Designing an antibody against translation initiation factor IF-3

A lone phenylalanine, set in a loop, is the only aromatic residue in this binding site on translation initiation factor IF-3. The rest is a largely charged helical surface and some neighboring loop residues. The protein comes from Pseudomonadota, and the sequence used here may represent just one domain.

Target sequence: MPNAEPPVCKIIDLGKLKYQSRKKASETRRKQKTFEVKEIKIRPNIDTHDYTVKMRAVARFLDEGDKVRITLRFRGREMAHQDLGMKLLEHVKRDSANIAKIESEPKLEGRQMMMILAPR

The starting binder was an antibody Fv: VH: QVQLVESGGGVVQPGRSLRLSCAASGFTFSSYAMHWVRQTPDRGLEWVAIIYDDGNLKFYADSVKGRFTISRDNYKNTLYLQMNSLRAEDTAVYFCARAMKVRGSKMLMEYWGQGTLVTVSS VL: DIQMTQSPSTLSASVGDRVTITCRASQSVSNYLAWYQQKPGKAPKLLIYKASNLHTGVPSRFSGSGSGTEFTLTISGLQPDDFVTYYCLQAYDPPTFGQGTKVEIK

Predicted complex (target, then binder):
Amino acid sequence: MPNAEPPVCKIIDLGKLKYQSRKKASETRRKQKTFEVKEIKIRPNIDTHDYTVKMRAVARFLDEGDKVRITLRFRGREMAHQDLGMKLLEHVKRDSANIAKIESEPKLEGRQMMMILAPR
Amino acid sequence: QVQLVESGGGVVQPGRSLRLSCAASGFTFSSYAMHWVRQTPDRGLEWVAIIYDDGNLKFYADSVKGRFTISRDNYKNTLYLQMNSLRAEDTAVYFCARAMKVRGSKMLMEYWGQGTLVTVSS
Amino acid sequence: DIQMTQSPSTLSASVGDRVTITCRASQSVSNYLAWYQQKPGKAPKLLIYKASNLHTGVPSRFSGSGSGTEFTLTISGLQPDDFVTYYCLQAYDPPTFGQGTKVEIK
């Protein structure tokens, strides 16, 4: 390091290097994005307003690159209406087709039905 | 080079209907979600609706839900807003806008048309 | 809906000044915040998206910062074309605009 400068210039250069190194590390961590699986819970008897609210959230999560797990939990007598749950999840599939692909098809596990959407 | 041109505005009486059109060019229309946004001097800018790429997913502002229908014809590169049961408070300049395609930004309006005036009065 | 409040409503400044416009949300919108410029008789023009990202072709004198509920647009070195109206927009759910800030020449 042919530094015609006295030790002061060398000290200043070292401080600049430490700053630039810390800045670069911070920028690298900021650029590193962890994509998640977000859960959206719906009921078999969801009304149109609540369905719209849930679908806006689904669209936002998919737009960010996240996967969405849609969980439909049956309570009490709702277990007798599994066909309503499947129809609802088929509706979600249709509405989300342009922004999502199906990673996990709707399936019943115990008292809940679920599916997983991934960003296209 | 993105161009959006609204048309179909005019003066109508309360309770009547009007259909707005937005002709798109300079980009692949079918690859973008599209918005309608309106503006008045007293209420400022108000988002009206979004329609996603293939037209299956749509969202509306509460103020127009049930009265307005957003639609698109990807063959004609045209966005529509059907406005039924018009009210005085629907008086505004209506803009169509192309959604931004950057991750997490689809609810943002990137490029806008110049607007078309709708006046609802007796 | 999420209410967006801009301050000030009107701002008087001179060419070359540094000005700051603030936008406050009634609840967190994370970084789903954009800034628009609107000249009289024209459509809004996107300046900043996702709180701090400069849109293509926008001069570097424009900058944005903030997250959650408080956001700022800063214009460093006002130019004659900057004496117009500015709006913030939250795009978290559903989109809502601030009421605008008019920047006027002193």
């Amino acid at each position: 390091m042919p530094n015609a400068e006295p030790p002061v210039c060398k000290i200043i250069d070292l401080g600049k290097l430490k700053y630039q190194s810390r800045k670069k590390a911070s920028e690298t961590r900021r650029k590193q994005k962890t994509f998640e699986v977000k859960e959206i819970k719906i009921r078999p008897n969801i009304d149109t307003h609540d369905y719209t609210v849930k679908m806006r959230a689904v669209a936002r999560f998919l737009d960010e690159g996240d996967k969405v797990r849609i969980t439909l939990r049956f309570r009490g007598r709702e277990m007798a209406h599994q066909d309503l749950g499947m129809k609802l999840l088929e509706h979600v599939k249709r509405d989300s087709a342009n922004i999502a692909k199906i990673e996990s098809e709707p399936k019943l596990e115990g008292r809940q039905m679920m599916m997983i959407l991934a960003p296209r | 080079q993105v161009q959006l041109v609204e048309s179909g505005g005019g003066v109508v009486q309360p309770g009547r209907s009007l259909r707005l059109s937005c002709a798109a060019s300079g980009f692949t229309f079918s690859s973008y979600a599209m918005h309608w946004v309106r503006q008045t001097p007293d209420r400022g800018l108000e988002w009206v609706a979004i329609i996603y790429d293939d037209g299956n997913l749509k969202f509306y502002a509460d103020s127009v839900k049930g009265r307005f229908t957003i639609s698109r014809d990807n063959y004609k590169n045209t966005l529509y807003l059907q406005m039924n049961s018009l009210r005085a408070e629907d008086t505004a300049v209506y803009f169509c806008a192309r959604a931004m395609k950057v991750r997490g930004s689809k609810m943002l309006m990137e490029y806008w048309g110049q607007g078309t005036l709708v006046t609802v009065s007796s | 809906d999420i209410q967006m409040t801009q301050s000030p409503s009107t701002l008087s400044a001179s060419v070359g000044d540094r000005v700051t416009i603030t936008c406050r949300a009634s609840q967190s919108v994370s970084n789903y915040l954009a800034w628009y410029q609107q000249k009289p008789g024209k459509a809004p023009k996107l300046l900043i998206y996702k709180a701090s990202n400069l849109h293509t072709g926008v001069p570097s004198r424009f900058s944005g910062s903030g997250s959650g509920t408080e956001f700022t647009l800063t214009i460093s070195g006002l130019q004659p074309d900057d004496f117009v109206t500015y709006y913030c927009l939250q795009a978290y759910d559903p989109p809502t605009f601030g009421q605008g800030t008019k920047v006027e020449i002193k």

Residues are numbered sequentially along each chain, not by an antibody numbering scheme. All structures and outcomes here came from computation rather than experiment. Each candidate was compared with the parent sequence, meaning the best design up to that point.

1. The first candidate carried heavy-chain F59H in CDR-H2, where Phe59 lay against the target's Thr52, Met55 and Arg56. It was a far poorer predicted binder, and the parent sequence stayed. No reliable complex emerged, so the histidine's contacts are unknown. A smaller, more polar ring may be a poor cover for methionine and the hydrocarbon stem of arginine.

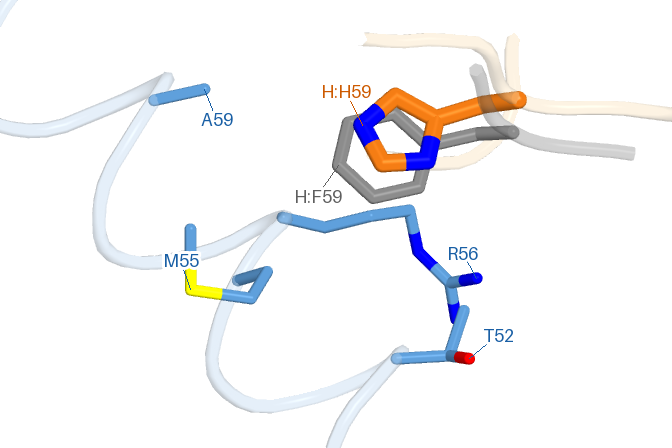
Heavy-chain F59H with target Thr52, Met55, Arg56 and Ala59, showing the old side chain in gray, the new one in orange and target residues in blue. The close-ups each come from a single predicted structure, whose polar contacts are dashed; the text follows the consensus of the predictions, so the two can differ.

2. Light-chain Y92D replaced a CDR-L3 tyrosine that rested on target Arg60 and made a backbone hydrogen bond with it. By the model, this candidate was much less likely to bind, and it was dropped. Asp92 still touched Arg60 and formed a salt bridge with it, but the backbone bond disappeared, as did the salt bridge between light-chain Lys50 and target Glu64. An exposed charge pair apparently could not make up for the ring and those bonds.

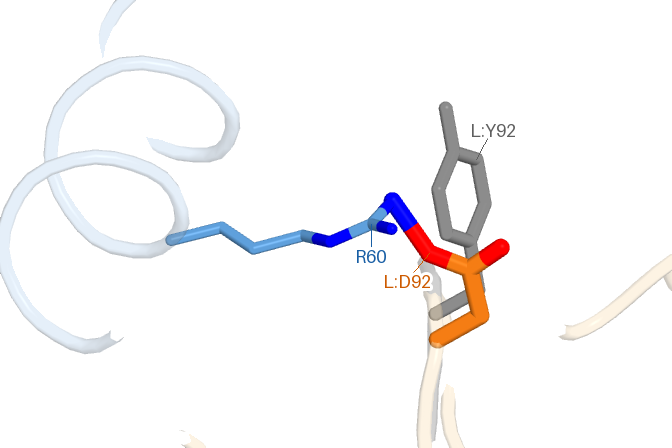
Light-chain Y92D beside target Arg60.

3. In CDR-H3, heavy-chain R103G removed a side chain that leaned on target Phe35 and Glu64. The result was a far poorer predicted binder, with no dependable placement on the target, and Arg103 was kept. Glycine offers no side chain to pack. Its flexibility may also have unsettled heavy-chain residues 104 to 106, which made backbone hydrogen bonds with target Asp63.

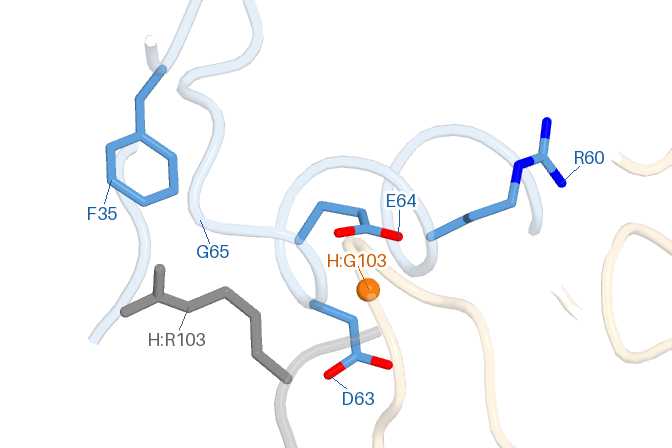
Heavy-chain R103G, overlaid on the earlier design's bound position, with target Phe35, Arg60, Asp63, Glu64 and Gly65.

4. Light-chain K50Y changed a CDR-L2 lysine that formed a salt bridge with target Glu64 but sat near the like charge of target Lys33. The model made this candidate less likely to bind, so the lysine remained. Tyr50 found no lasting contact with the target. The salt bridge was probably worth more than any relief from repulsion.

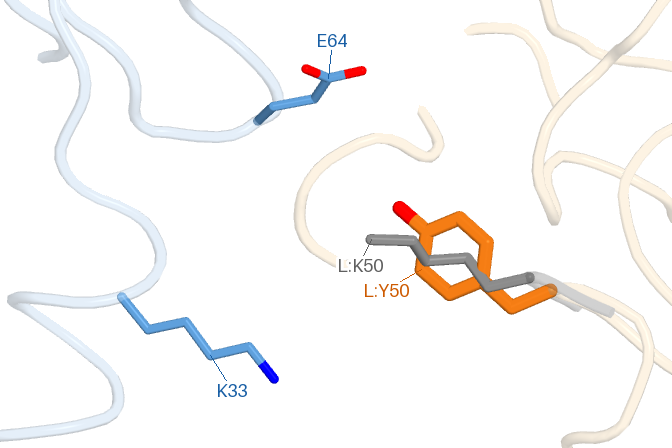
Light-chain K50Y with target Lys33 and Glu64.

5. Heavy-chain D54K reversed the charge of a CDR-H2 residue that touched target Asn98. This was a better predicted binder and became the parent sequence. Lys54 kept the contact and added a backbone hydrogen bond with Asn98, while heavy-chain Tyr52 gained packing and heavy-chain Asn56 a backbone bond with the same residue. The loop seems to have settled more closely around Asn98, even though the lysine lay near the positive charge of target Arg120.

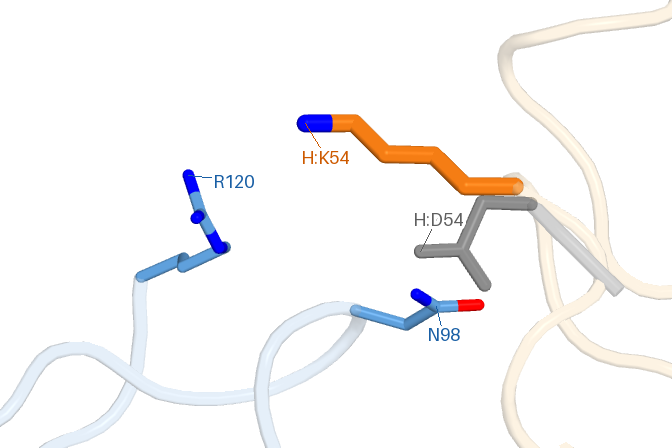
Heavy-chain D54K with target Asn98 and Arg120.

6. Light-chain Y92L revisited the tyrosine on target Arg60, which in the new parent sequence made a further hydrogen bond alongside its packing and backbone bond. Leucine gave a poorer predicted binder and was not kept. It still lay against Arg60, but without the hydrogen bonds. Taken with the aspartate result, this suggests that neither charge nor hydrophobic bulk alone replaces tyrosine's flat ring and polar tip.

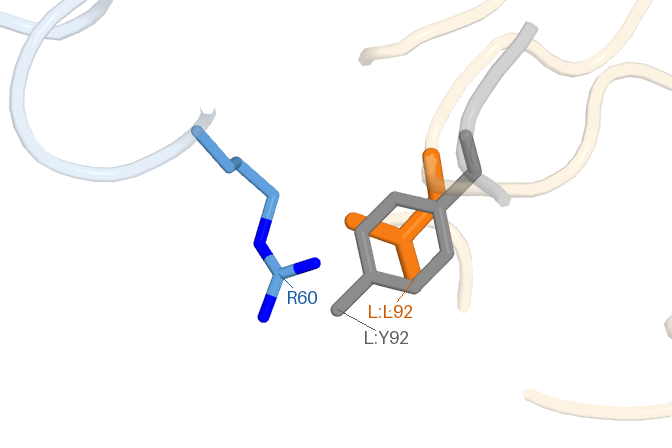
Light-chain Y92L beside target Arg60.

7. Heavy-chain K54N exchanged the lysine, with its packing and backbone bond to target Asn98, for a short neutral amide. The candidate was less likely to bind, by the model, and Lys54 stayed. Asn54 touched and hydrogen-bonded to Asn98, and heavy-chain Asp53 gained contact there too. However, heavy-chain Asn56 lost its backbone bond, light-chain Tyr32 came off target Arg60, and light-chain Lys50 lost its salt bridge to target Glu64. A small shift of the whole antibody may have outweighed the local gains.

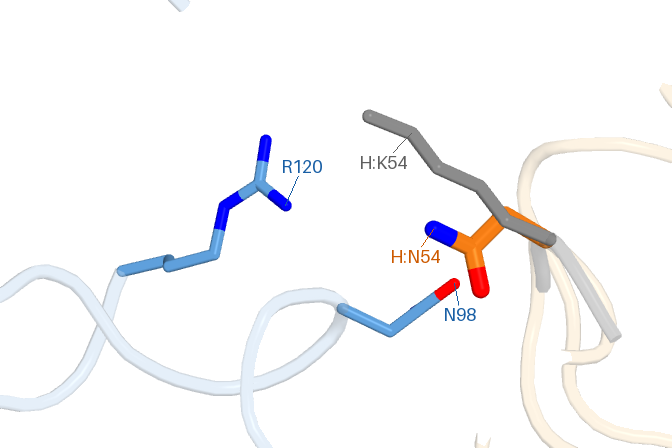
Heavy-chain K54N with target Asn98 and Arg120.

8. Next came heavy-chain L57R, at a CDR-H2 leucine that nestled against target Asp95 and Ile99. Predicted binding fell steeply, and the substitution was discarded. The model could not settle on a complex, leaving no new contacts to inspect. Arginine might in principle pair with Asp95, but a long, charged side chain probably fits badly against the nonpolar Ile99.

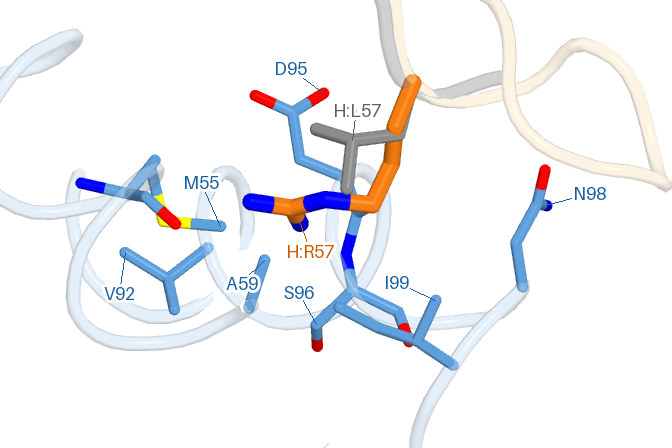
Heavy-chain L57R, overlaid on the earlier design's bound position, with target Met55, Ala59, Val92, Asp95, Ser96, Asn98 and Ile99.

9. Heavy-chain K54Q put a longer amide in place of the lysine that bound target Asn98 and lay near target Arg120. This candidate was about as likely to bind, by the model, and the parent sequence was retained. Gln54 packed against Asn98 without the backbone bond or the like-charge pairing. Positive charge therefore seems unnecessary here. Length may matter more, since lysine and glutamine both fared better than the shorter aspartate and asparagine.

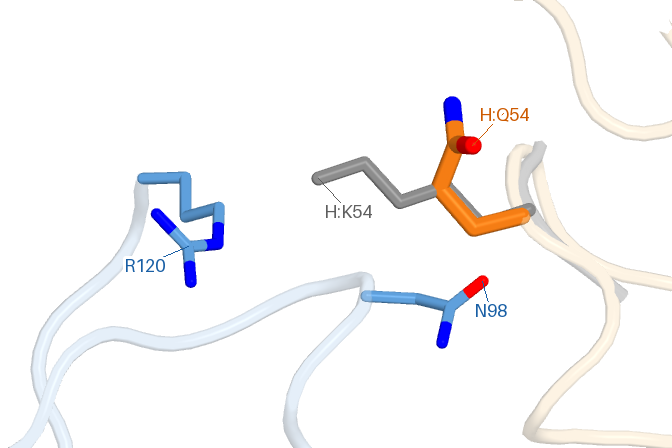
Heavy-chain K54Q with target Asn98 and Arg120.

10. With heavy-chain N56D, a negative charge replaced a CDR-H2 amide that touched target Asn98 and made a backbone hydrogen bond with it. It proved a poorer predicted binder and was set aside. Asp56 only grazed Asn98, and heavy-chain Tyr52 lost its packing there, although heavy-chain Asp53 gained a hydrogen bond to that residue. A carboxylate's preference for water may have drawn this part of the loop away.

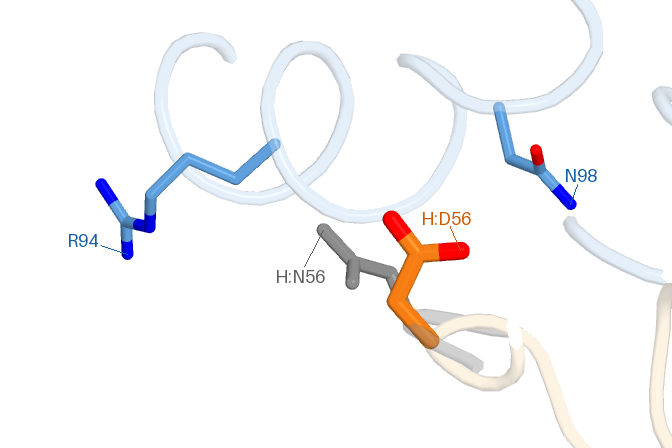
Heavy-chain N56D with target Arg94 and Asn98.

11. Heavy-chain R103Y placed a ring where the arginine of the current parent sequence rested on target Glu64. By the model, the candidate was less likely to bind, so arginine stayed. Tyr103 spread across target Lys33, Phe35, Glu64 and Gly65, and heavy-chain Lys106 gained packing against target Asp63, but heavy-chain Gly104 lost a backbone hydrogen bond to Asp63. That loss, or the removal of positive charge beside an acidic patch, may have outweighed the broader contact.

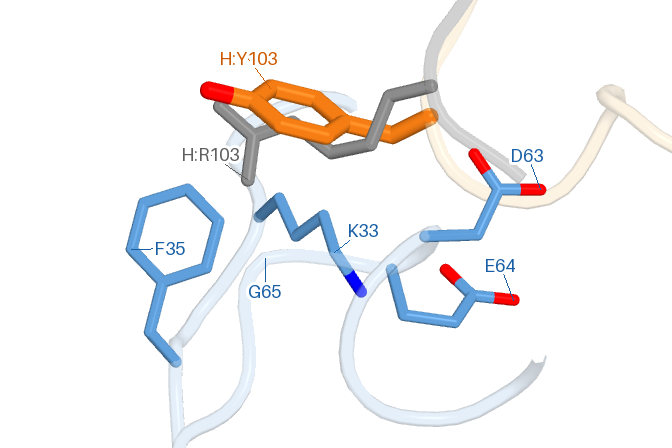
Heavy-chain R103Y with target Lys33, Phe35, Asp63, Glu64 and Gly65.

12. Heavy-chain Y52V shrank a CDR-H2 residue whose ring lay against target Asn98 and Ile99. A much poorer predicted binder resulted, and Tyr52 was kept. The antibody had no trustworthy bound position in the model. Valine is probably too short to span those residues, and it may also support the loop less well.

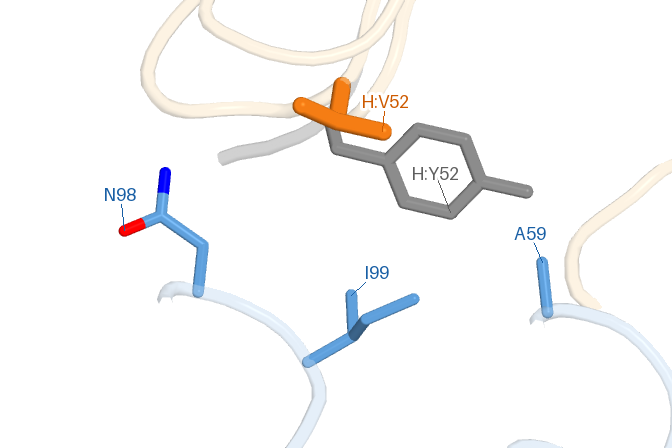
Heavy-chain Y52V with target Ala59, Asn98 and Ile99.

13. Heavy-chain N56M swapped the asparagine, with its packing and backbone bond to target Asn98, for a flexible nonpolar side chain. The model found this candidate more likely to bind, and it became the parent sequence. Met56 preserved both interactions, and heavy-chain Asp53 gained a hydrogen bond to Asn98. That bond also appeared with N56D, so the contacts do not fully explain the gain. Methionine may simply be easier to shield from water than asparagine or aspartate.

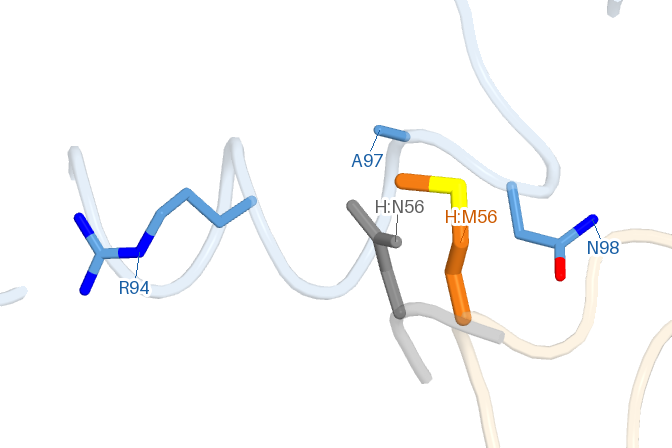
Heavy-chain N56M with target Arg94, Ala97 and Asn98.

14. Light-chain D93Q neutralized a CDR-L3 aspartate that lay against target Arg56 and formed a salt bridge with it. This was a poorer predicted binder, leaving the parent sequence unchanged. Gln93 made only glancing contact with Arg56, which suggests that the negative charge was what held the pair together.

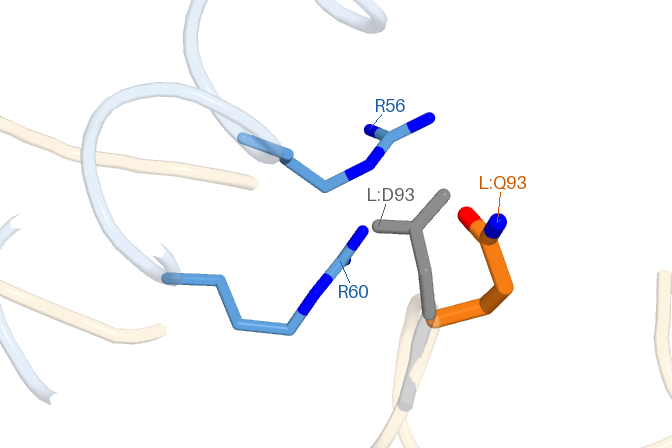
Light-chain D93Q with target Arg56 and Arg60.

The best design overall carried heavy-chain D54K+N56M. It was a far better predicted binder than the starting antibody, and its interface was modelled with confidence.

Final sequence: VH: QVQLVESGGGVVQPGRSLRLSCAASGFTFSSYAMHWVRQTPDRGLEWVAIIYDKGMLKFYADSVKGRFTISRDNYKNTLYLQMNSLRAEDTAVYFCARAMKVRGSKMLMEYWGQGTLVTVSS VL: DIQMTQSPSTLSASVGDRVTITCRASQSVSNYLAWYQQKPGKAPKLLIYKASNLHTGVPSRFSGSGSGTEFTLTISGLQPDDFVTYYCLQAYDPPTFGQGTKVEIK

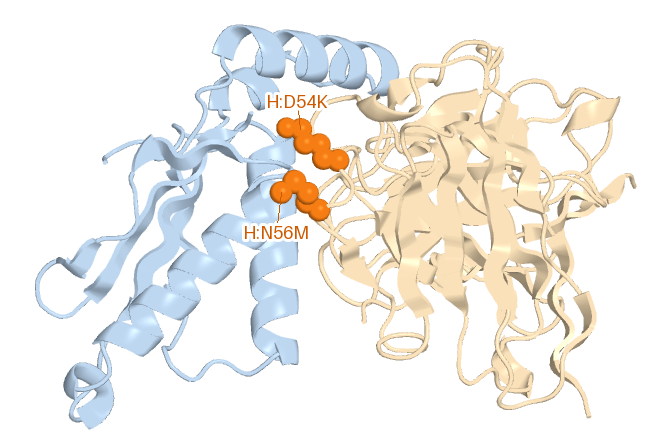
The whole final complex, with the target in pale blue, the binder in pale orange and the side chains that differ from the start as orange spheres.

For this target, the predictions favor a CDR-H2 loop that wraps around Asn98, with a long lysine or glutamine at heavy-chain 54 and methionine at heavy-chain 56. They also favor aromatic or nonpolar packing nearby: heavy-chain Tyr52 and Leu57 against target Ile99, and heavy-chain Phe59 over target Thr52, Met55 and Arg56.

Along the target's charged helix, the preferred partners were light-chain Asp93 for Arg56, light-chain Tyr92 for Arg60, and light-chain Lys50 and heavy-chain Arg103 for Glu64, with CDR-H3 backbone bonds holding Asp63. The predictions argue against shrinking the aromatic residues, charging heavy-chain 57, placing aspartate at heavy-chain 54 or 56, or giving up the existing salt bridges. Extra contacts were no guarantee of better predicted binding when they came at the cost of established bonds.